# Substitutions in a nanobody against a carrier domain-containing protein

The target was a carrier domain-containing protein from Gemmatimonadota.

Target sequence: MSPRSEDFEAGMVAWLNAHFASEGVVVGAETLLFDGGLINSIRVLELIAWTEDAIGMEIPDSRIRMDNFRTIRRIAQVFIEEGTDVAA

Starting nanobody, numbered sequentially along the chain: QVQLVESGGGSVQAGGSLRLSCAASGKISIFPLVGWFRQAPGKEREGVAALNTFGRRTYYADSVKGRFTVSLDNAKNTVYLQMNSLKPEDTALYYCAAALIPSPRLLEPGAYDYWGQGTQVTVSA

Modelled complex:
Amino acid sequence: MSPRSEDFEAGMVAWLNAHFASEGVVVGAETLLFDGGLINSIRVLELIAWTEDAIGMEIPDSRIRMDNFRTIRRIAQVFIEEGTDVAA
Amino acid sequence: QVQLVESGGGSVQAGGSLRLSCAASGKISIFPLVGWFRQAPGKEREGVAALNTFGRRTYYADSVKGRFTVSLDNAKNTVYLQMNSLKPEDTALYYCAAALIPSPRLLEPGAYDYWGQGTQVTVSA
Repeated sequence: MSPRSEDFEAGMVAWLNAHFASEGVVVGAETLLFDGGLINSIRVLELIAWTEDAIGMEIPDSRIRMDNFRTIRRIAQVFIEEGTDVAA
Repeated sequence: QVQLVESGGGSVQAGGSLRLSCAASGKISIFPLVGWFRQAPGKEREGVAALNTFGRRTYYADSVKGRFTVSLDNAKNTVYLQMNSLKPEDTALYYCAAALIPSPRLLEPGAYDYWGQGTQVTVSA
């Protein structure tokens, strides 16, 4: 896991825990986001939008799959590890 | 929560260079947006440069493009603004800012949640 991927995970963990701070809900990098009603279908769109805006590019439709968004770690693997872009 | 502290401001003659630093109380690289803003007397706060950290893309106001460079040093947990070819028009209080919610409007102050207190840059003719 690259340092950039780890930082992306930490940023998304911080966002989800702060933004969806409903009583008793705490997520980590390996929490299954859609089991137990933690993230509903409307909030999947927020998860996608957050990821797109964080990486500064649109995610291709072919990569918008539930399997790719099941955990924060999986999101980082797919969109940060595999698709790292550098702008200086 | 993060606290941001700018440093490196000062007085310089036109054509000179300065490097601003922004130190953070927490790991700055976890924030998807980090940016530099400035406010001159009698003017609105404006975006100068921004970094989309996870996409590794930089954005600049037209007025500073080619002269300023924003960067992030993970080892030092510090964001820099290298300012070259400074002009009197660059005189302002410069702020570092960060956001936990990314935005395509990276140079808009409203996109940012955390702000430093600012460091003064004065460029004399």

All structures were computed, and every statement about binding is inferred from them rather than measured.

## Trial 1: Asn110

The first substitution was asparagine in place of Gly110, a CDR3 residue with no lasting contact with the target. Predicted affinity was higher, and the variant became the parent sequence. Asn110 made no lasting contact either, so the interface did not explain the gain.

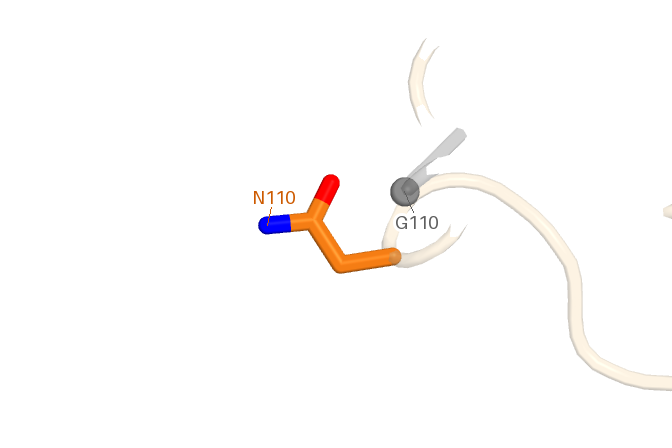
Asparagine (orange) in place of Gly110 (gray), with no target residue (blue in other close-ups) near enough to draw. These views use one predicted model apiece and draw its polar contacts as dashes; only those that persist from model to model count as bonds in the text.

## Trial 2: Asp30, Phe32 and Asp100

This trial put aspartate in place of Ile30 and phenylalanine in place of Pro32 in CDR1, with aspartate in place of Leu100 in CDR3. On the target's helices, Ile30 had touched Asp7, Ala10 and Gly11, Pro32 had met Trp50 and Ala54, and Leu100 had covered Ala14 and Trp15.

Predicted affinity was far lower, and the parent sequence stayed. The variant could not be placed reliably on the target. Burying carboxylates was probably costly, though the bulky phenylalanine may also have interfered.

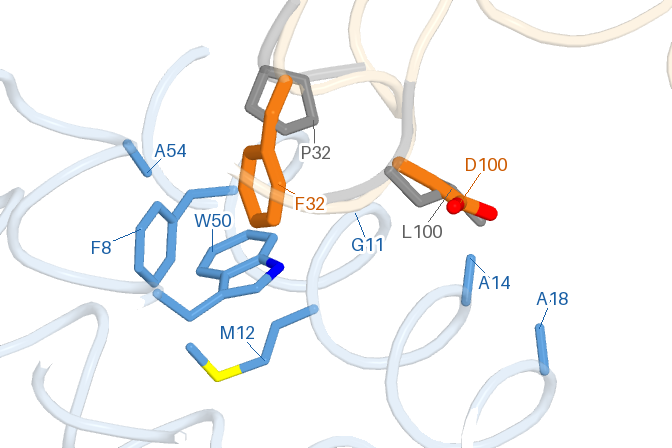
Phe32 and Asp100 overlaid on the parent pose, near target Ala14, Trp50 and Ala54.

## Trial 3: Lys56 and Lys102

Lysine went in place of both Arg56 and Pro102. In CDR2, Arg56 had sat near the like charge of target Arg4, while Pro102 in CDR3 had rested against target Trp50, Asp53 and Ala54.

The variant was expected to be a much weaker binder and was dropped. No dependable binding geometry emerged. Position 56 kept its charge, so I would suspect the exchange of a compact proline ring for a long, charged chain.

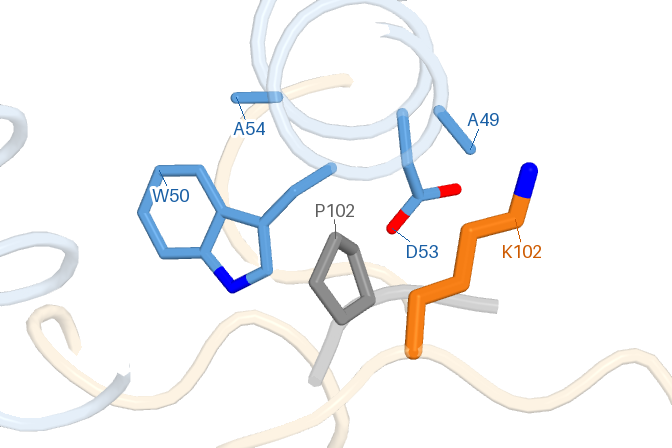
Lysine in place of Pro102, with target Trp50, Asp53 and Ala54.

## Trial 4: Met54 and Ala100

Next came methionine in place of Phe54 and alanine in place of Leu100. Phe54, in CDR2, had lain against target Asp7, Phe8 and Ala54, and Leu100 against target Ala14 and Trp15. Their backbones had hydrogen-bonded to target Arg4 and Trp50, respectively.

Predicted affinity fell sharply, and neither substitution was kept. The model gave no trustworthy pose. Both replacements were nonpolar, which suggests that size or shape mattered at one or both sites.

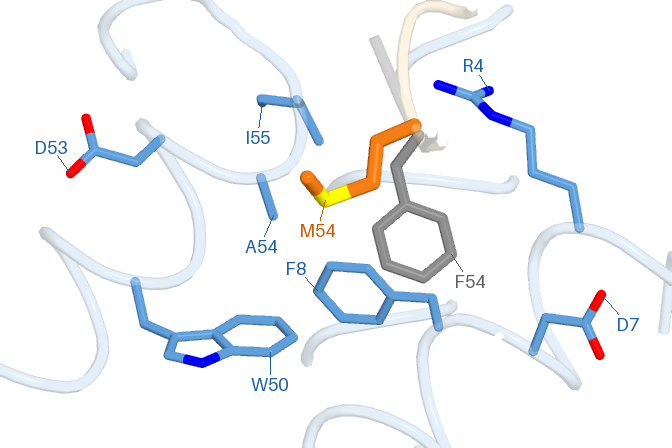
Met54 overlaid on the parent pose, among target Arg4, Asp7, Phe8 and Ala54.

## Trial 5: Arg29 and Pro52

Arginine in place of Ser29 was paired with proline in place of Asn52. Ser29 in CDR1 had hydrogen-bonded to target Asp7, and Asn52 in CDR2 to the backbone of target Asp53.

The pair was rejected, with much lower predicted affinity and no reliable pose. Proline cannot donate a hydrogen bond and may have distorted CDR2, while arginine, despite its complementary charge, may have been too long for serine's place.

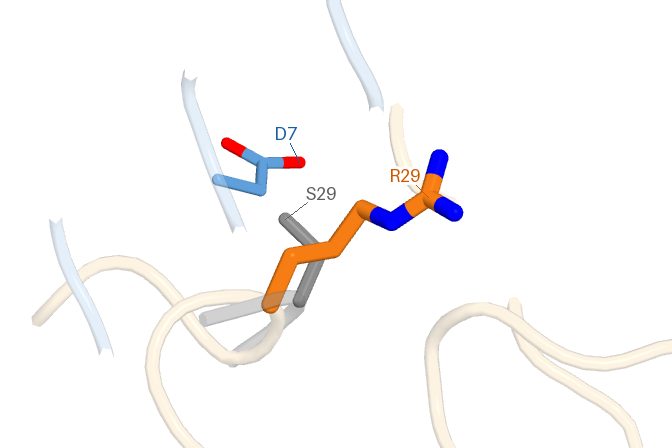
Arg29 overlaid on the parent pose, beside target Asp7.

## Trial 6: Arg30, Lys100 and Pro101

This variant had arginine in place of Ile30, lysine in place of Leu100 and proline in place of Ile101. Ile30 had covered target Asp7, Ala10 and Gly11, Leu100 had touched target Ala14, and both CDR3 residues had met target Trp15.

It was expected to be a far weaker binder and was set aside. Its placement was uncertain. Charges on a largely nonpolar helix face, or proline's constraint on the loop, could have been responsible.

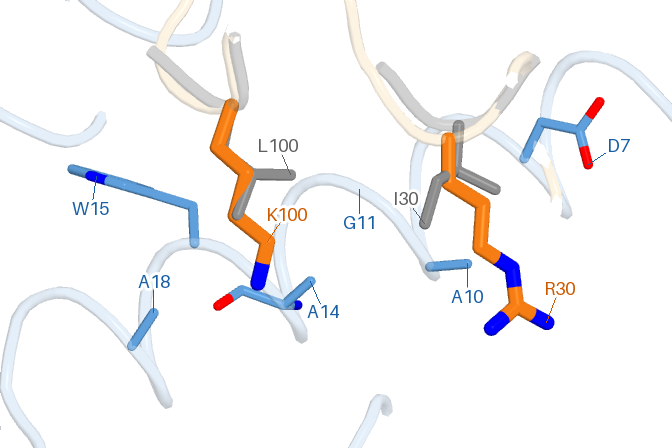
Arg30 and Lys100 overlaid on the parent pose, along target Asp7, Ala10, Ala14 and Trp15.

## Trial 7: Asp30

Aspartate in place of Ile30 was now tried alone, at the contact with target Asp7, Ala10 and Gly11. Predicted affinity was far lower, so isoleucine stayed. This substitution was enough to leave the nanobody without a convincing pose, probably because it removed nonpolar packing and brought a negative charge near target Asp7.

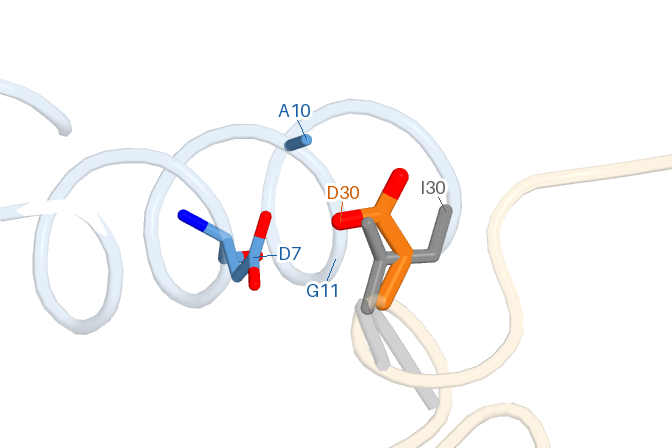
Asp30 overlaid on the parent pose, facing target Asp7, Ala10 and Gly11.

## Trial 8: Tyr57, Ile100 and Thr102

The substitutions were tyrosine in place of Arg57, isoleucine in place of Leu100 and threonine in place of Pro102. Arg57 in CDR2 had hydrogen-bonded to the backbone of Gly56 in a target loop. Leu100 and Pro102 had packed around target Trp15 and Trp50, respectively.

The combination was discarded for much lower predicted affinity. No new contacts could be trusted, but the beta-branched replacements may have fitted CDR3 poorly.

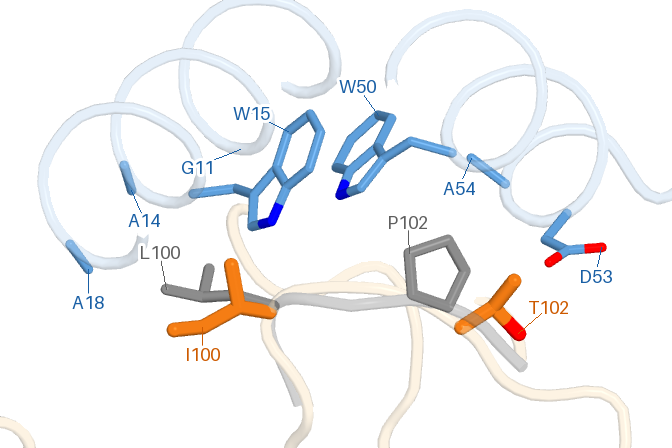
Ile100 and Thr102 overlaid on the parent pose, near target Ala14, Trp15, Trp50 and Asp53.

## Trial 9: Pro29, Trp54 and Ser104

Here proline went in place of Ser29, tryptophan in place of Phe54 and serine in place of Pro104. Ser29 had bonded to target Asp7, Phe54 had nestled against target Asp7, Phe8 and Ala54, and Pro104 in CDR3 had only grazed target Asp53.

A much weaker binder was expected, and the parent sequence stood. The pose was unresolved. Losing serine's hydroxyl and enlarging the aromatic ring were both plausible causes.

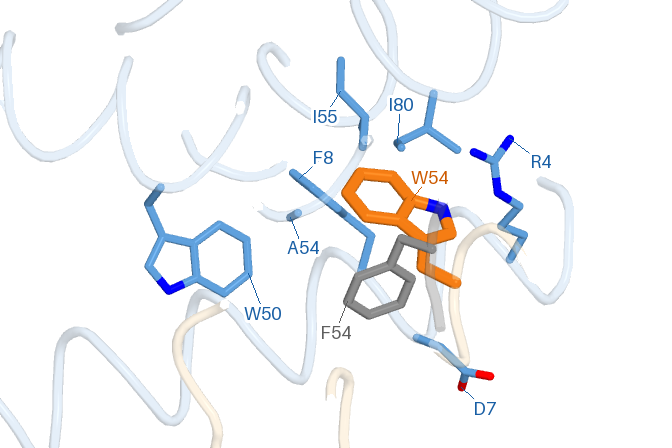
Trp54 overlaid on the parent pose, among target Arg4, Phe8, Ile55 and Ile80.

## Trial 10: Ile100 and Tyr104

Isoleucine in place of Leu100 returned, with tyrosine in place of Pro104. The leucine had leaned on target Ala14 and Trp15, whereas the proline had just brushed target Asp53.

Predicted affinity dropped steeply, and both were discarded. There was no secure pose to inspect. Moving the side-chain branch may have spoiled packing, but Pro104 could equally have been holding the loop in shape.

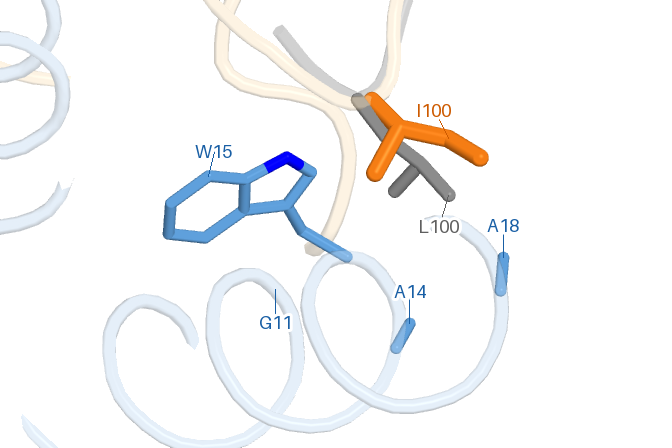
Ile100 overlaid on the parent pose, beside target Gly11, Ala14, Trp15 and Ala18.

## Trial 11: Leu54, Tyr57 and Gly102

This trial combined leucine in place of Phe54, tyrosine in place of Arg57 and glycine in place of Pro102. Phe54 and Pro102 had both packed around target Ala54, and Arg57 had bonded to the backbone of target Gly56.

The variant was expected to bind far more weakly and was not retained. Its orientation was undetermined. Removing the two rings plausibly cost packing, and glycine may have loosened CDR3.

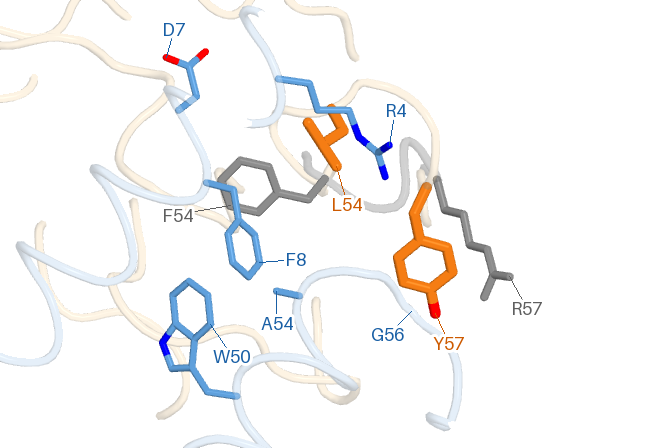
Leu54 and Tyr57 overlaid on the parent pose, near target Phe8, Ala54 and Gly56.

## Trial 12: Ala55 and Ile57

CDR2 received alanine in place of Gly55 and isoleucine in place of Arg57. Gly55 had shared a backbone-to-backbone hydrogen bond with target Ala54, and Arg57 had bonded to the backbone of target Gly56.

Predicted affinity was higher, and both substitutions joined Asn110 in the parent sequence. Ala55 kept the backbone bond and added packing against target Ile55. Ile57 made no persistent contact, and the nanobody's Lys27 stopped packing against target Asp7. The new methyl contact may have outweighed those losses, although neither substitution was tested alone.

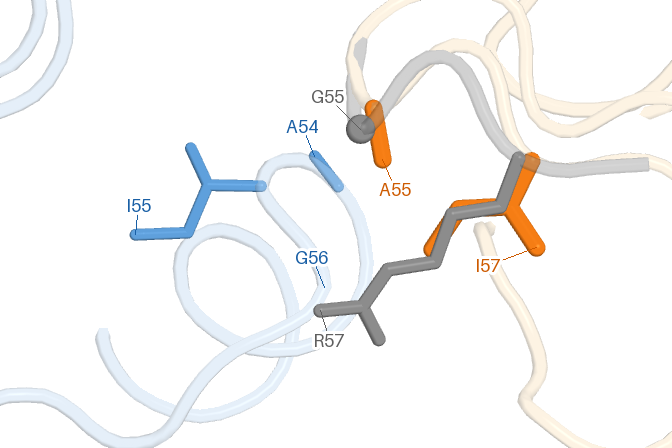
Alanine in place of Gly55 and isoleucine in place of Arg57, with target Ala54, Ile55 and Gly56.

## Trial 13: Val30, Thr32 and Ala100

Valine went in place of Ile30, threonine in place of Pro32 and alanine in place of Leu100. In this parent sequence, Ile30 had touched target Asp7 and Ala10, Pro32 target Trp50, and Leu100 target Ala14 and Trp15.

Predicted affinity was much lower, and none was kept. The complex could not be modelled with confidence. Shortening two hydrophobic side chains may have left the helix poorly covered.

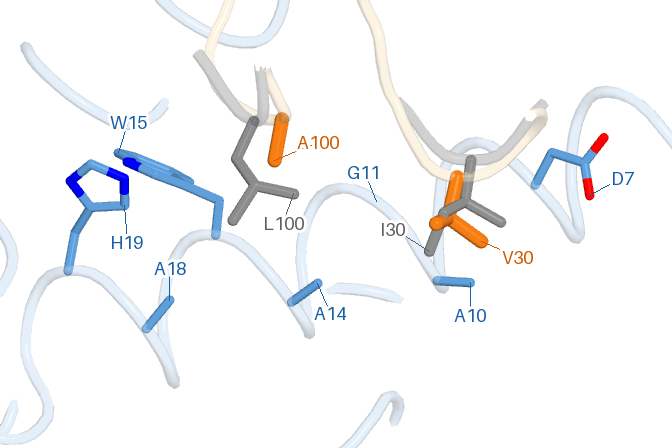
Val30 and Ala100 overlaid on the parent pose, along target Asp7, Ala10, Ala14 and Trp15.

## Trial 14: Arg52, Asn100 and Asn103

This variant carried arginine in place of Asn52 and asparagine in place of both Leu100 and Ser103. Asn52 had bonded to the backbone of target Asp53, a residue that Ser103 in CDR3 only skimmed, and Leu100 had covered target Ala14 and Trp15.

It was expected to be a far weaker binder and was dropped. With no credible pose, I can only suggest crowding by arginine or an amide ill suited to leucine's nonpolar site.

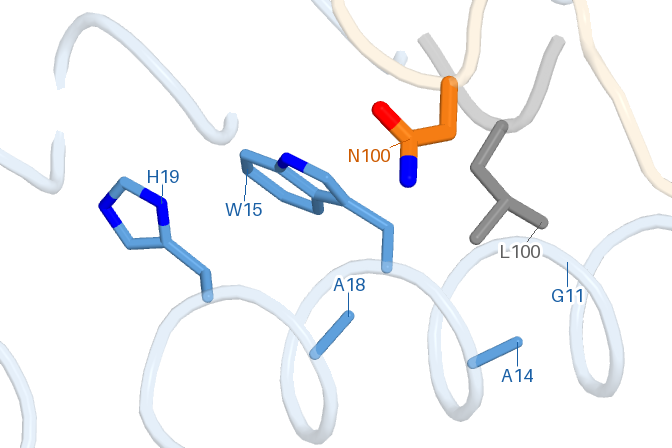
Asparagine in place of Leu100, with target Ala14, Trp15 and His19.

## Trial 15: Tyr31, Ile53 and Val101

The substitutions were tyrosine in place of Phe31, isoleucine in place of Thr53 and valine in place of Ile101, one in each CDR. Only Ile101 had made consistent contact, against target Trp15 and His19.

The variant was expected to be a stronger binder and became the parent sequence. Val101 retained only the His19 contact, Tyr31 and Ile53 formed no stable contacts, and the nanobody's Arg56 now packed against target Arg4. The loops may have settled differently, but the contacts did not single out a cause.

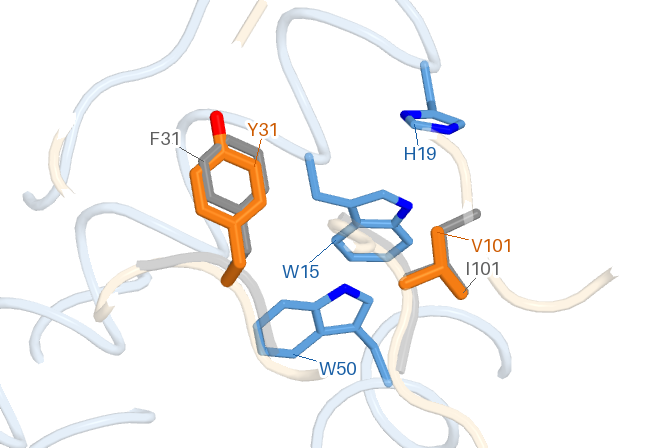
Valine in place of Ile101 and tyrosine in place of Phe31, with target Trp15, His19 and Trp50.

## Trial 16: Asn29, Asp30 and His104

Asparagine in place of Ser29 came with aspartate in place of Ile30 and histidine in place of Pro104. Ser29 had bonded to target Asp7, Ile30 had rested on target Asp7 and Ala10, and Pro104 had lightly touched target Asp53.

Predicted affinity was far lower, leaving the parent sequence unchanged. No clear pose emerged. Asp30 may have sufficed, given its effect alone in trial 7.

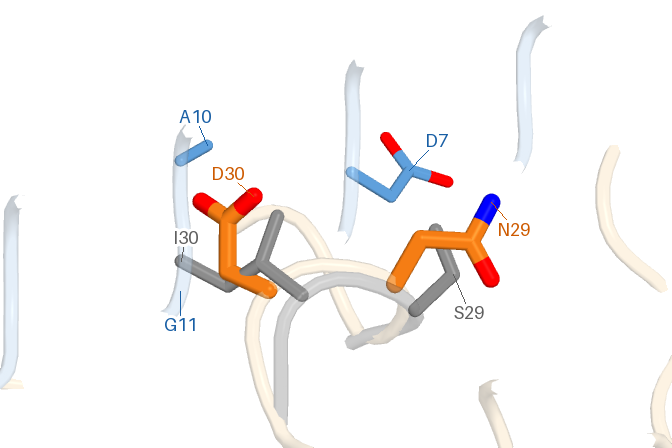
Asn29 and Asp30 overlaid on the parent pose, facing target Asp7, Ala10 and Gly11.

## Trial 17: Ser30

Serine in place of Ile30 changed only the residue lying against target Asp7 and Ala10. A much weaker binder was expected, and isoleucine was retained. Ser30 made only glancing contact with target Asp7, Ala10 and Gly11. Since serine is neutral, losing nonpolar bulk here appeared costly even without charge repulsion.

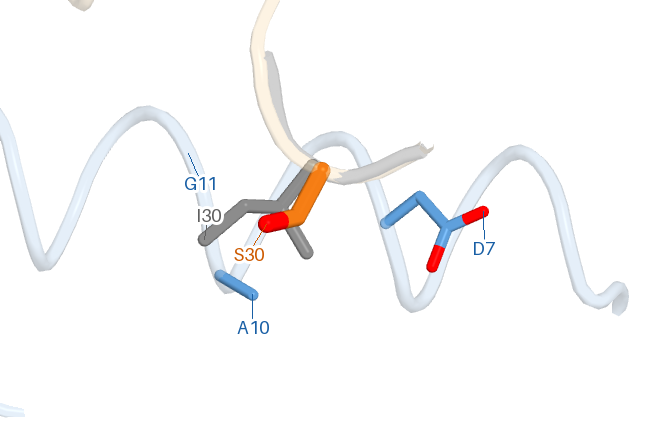
Serine in place of Ile30, with target Asp7, Ala10 and Gly11.

## Trial 18: Leu30

Leucine in place of Ile30 put an isomer at the same contact with target Asp7 and Ala10. Predicted affinity was lower, though less severely than with serine or aspartate, and the parent sequence stayed. Leu30 packed against target Ala10 and Gly11 but no longer against Asp7. Hydrophobic bulk probably preserved part of the interaction, while isoleucine's branching fitted the helix better.

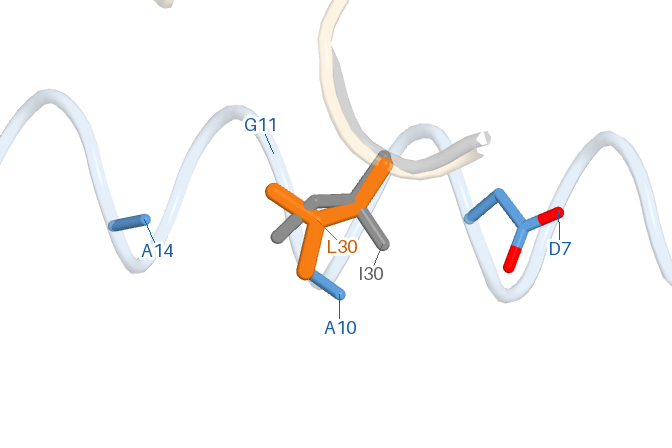
Leucine in place of Ile30, with target Asp7, Ala10, Gly11 and Ala14.

## The final design and what the predictions favored

The best design came from trial 15: QVQLVESGGGSVQAGGSLRLSCAASGKISIYPLVGWFRQAPGKEREGVAALNIFARITYYADSVKGRFTVSLDNAKNTVYLQMNSLKPEDTALYYCAAALVPSPRLLEPNAYDYWGQGTQVTVSA

It differed from the start by Tyr31, Ile53, Ala55, Ile57, Val101 and Asn110. Its predicted affinity was far higher, and its interface was modelled with confidence.

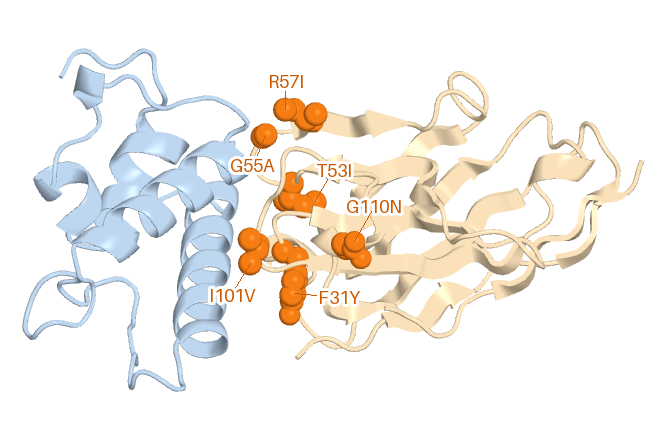
The final complex, with the target pale blue, the nanobody pale orange and the substituted side chains as orange spheres.

The predictions favored closely fitting nonpolar side chains against the target's helices. The clearest case was the nanobody's Ile30, on target Asp7 and Ala10, where even leucine fell short. Phe54 supplied an aromatic ring beside target Phe8, Leu100 covered target Ala14, Trp15 and His19, and Pro32 and Pro102 set compact rings against target Trp50. These four were changed only in combinations, so their individual importance remained an inference.

Polar contacts accompanied that packing. The nanobody's Lys27 formed a salt bridge and Ser29 a hydrogen bond with target Asp7, while Asn52 bonded to the backbone of target Asp53 and Ala54. A small residue at binder position 55 maintained another backbone bond, with alanine also reaching target Ile55.

Overall, the predictions favored keeping this core and varying residues at or beyond its edge. They argued against small polar or acidic residues at binder position 30, and against combinations that charged, shrank or reshaped the nonpolar core.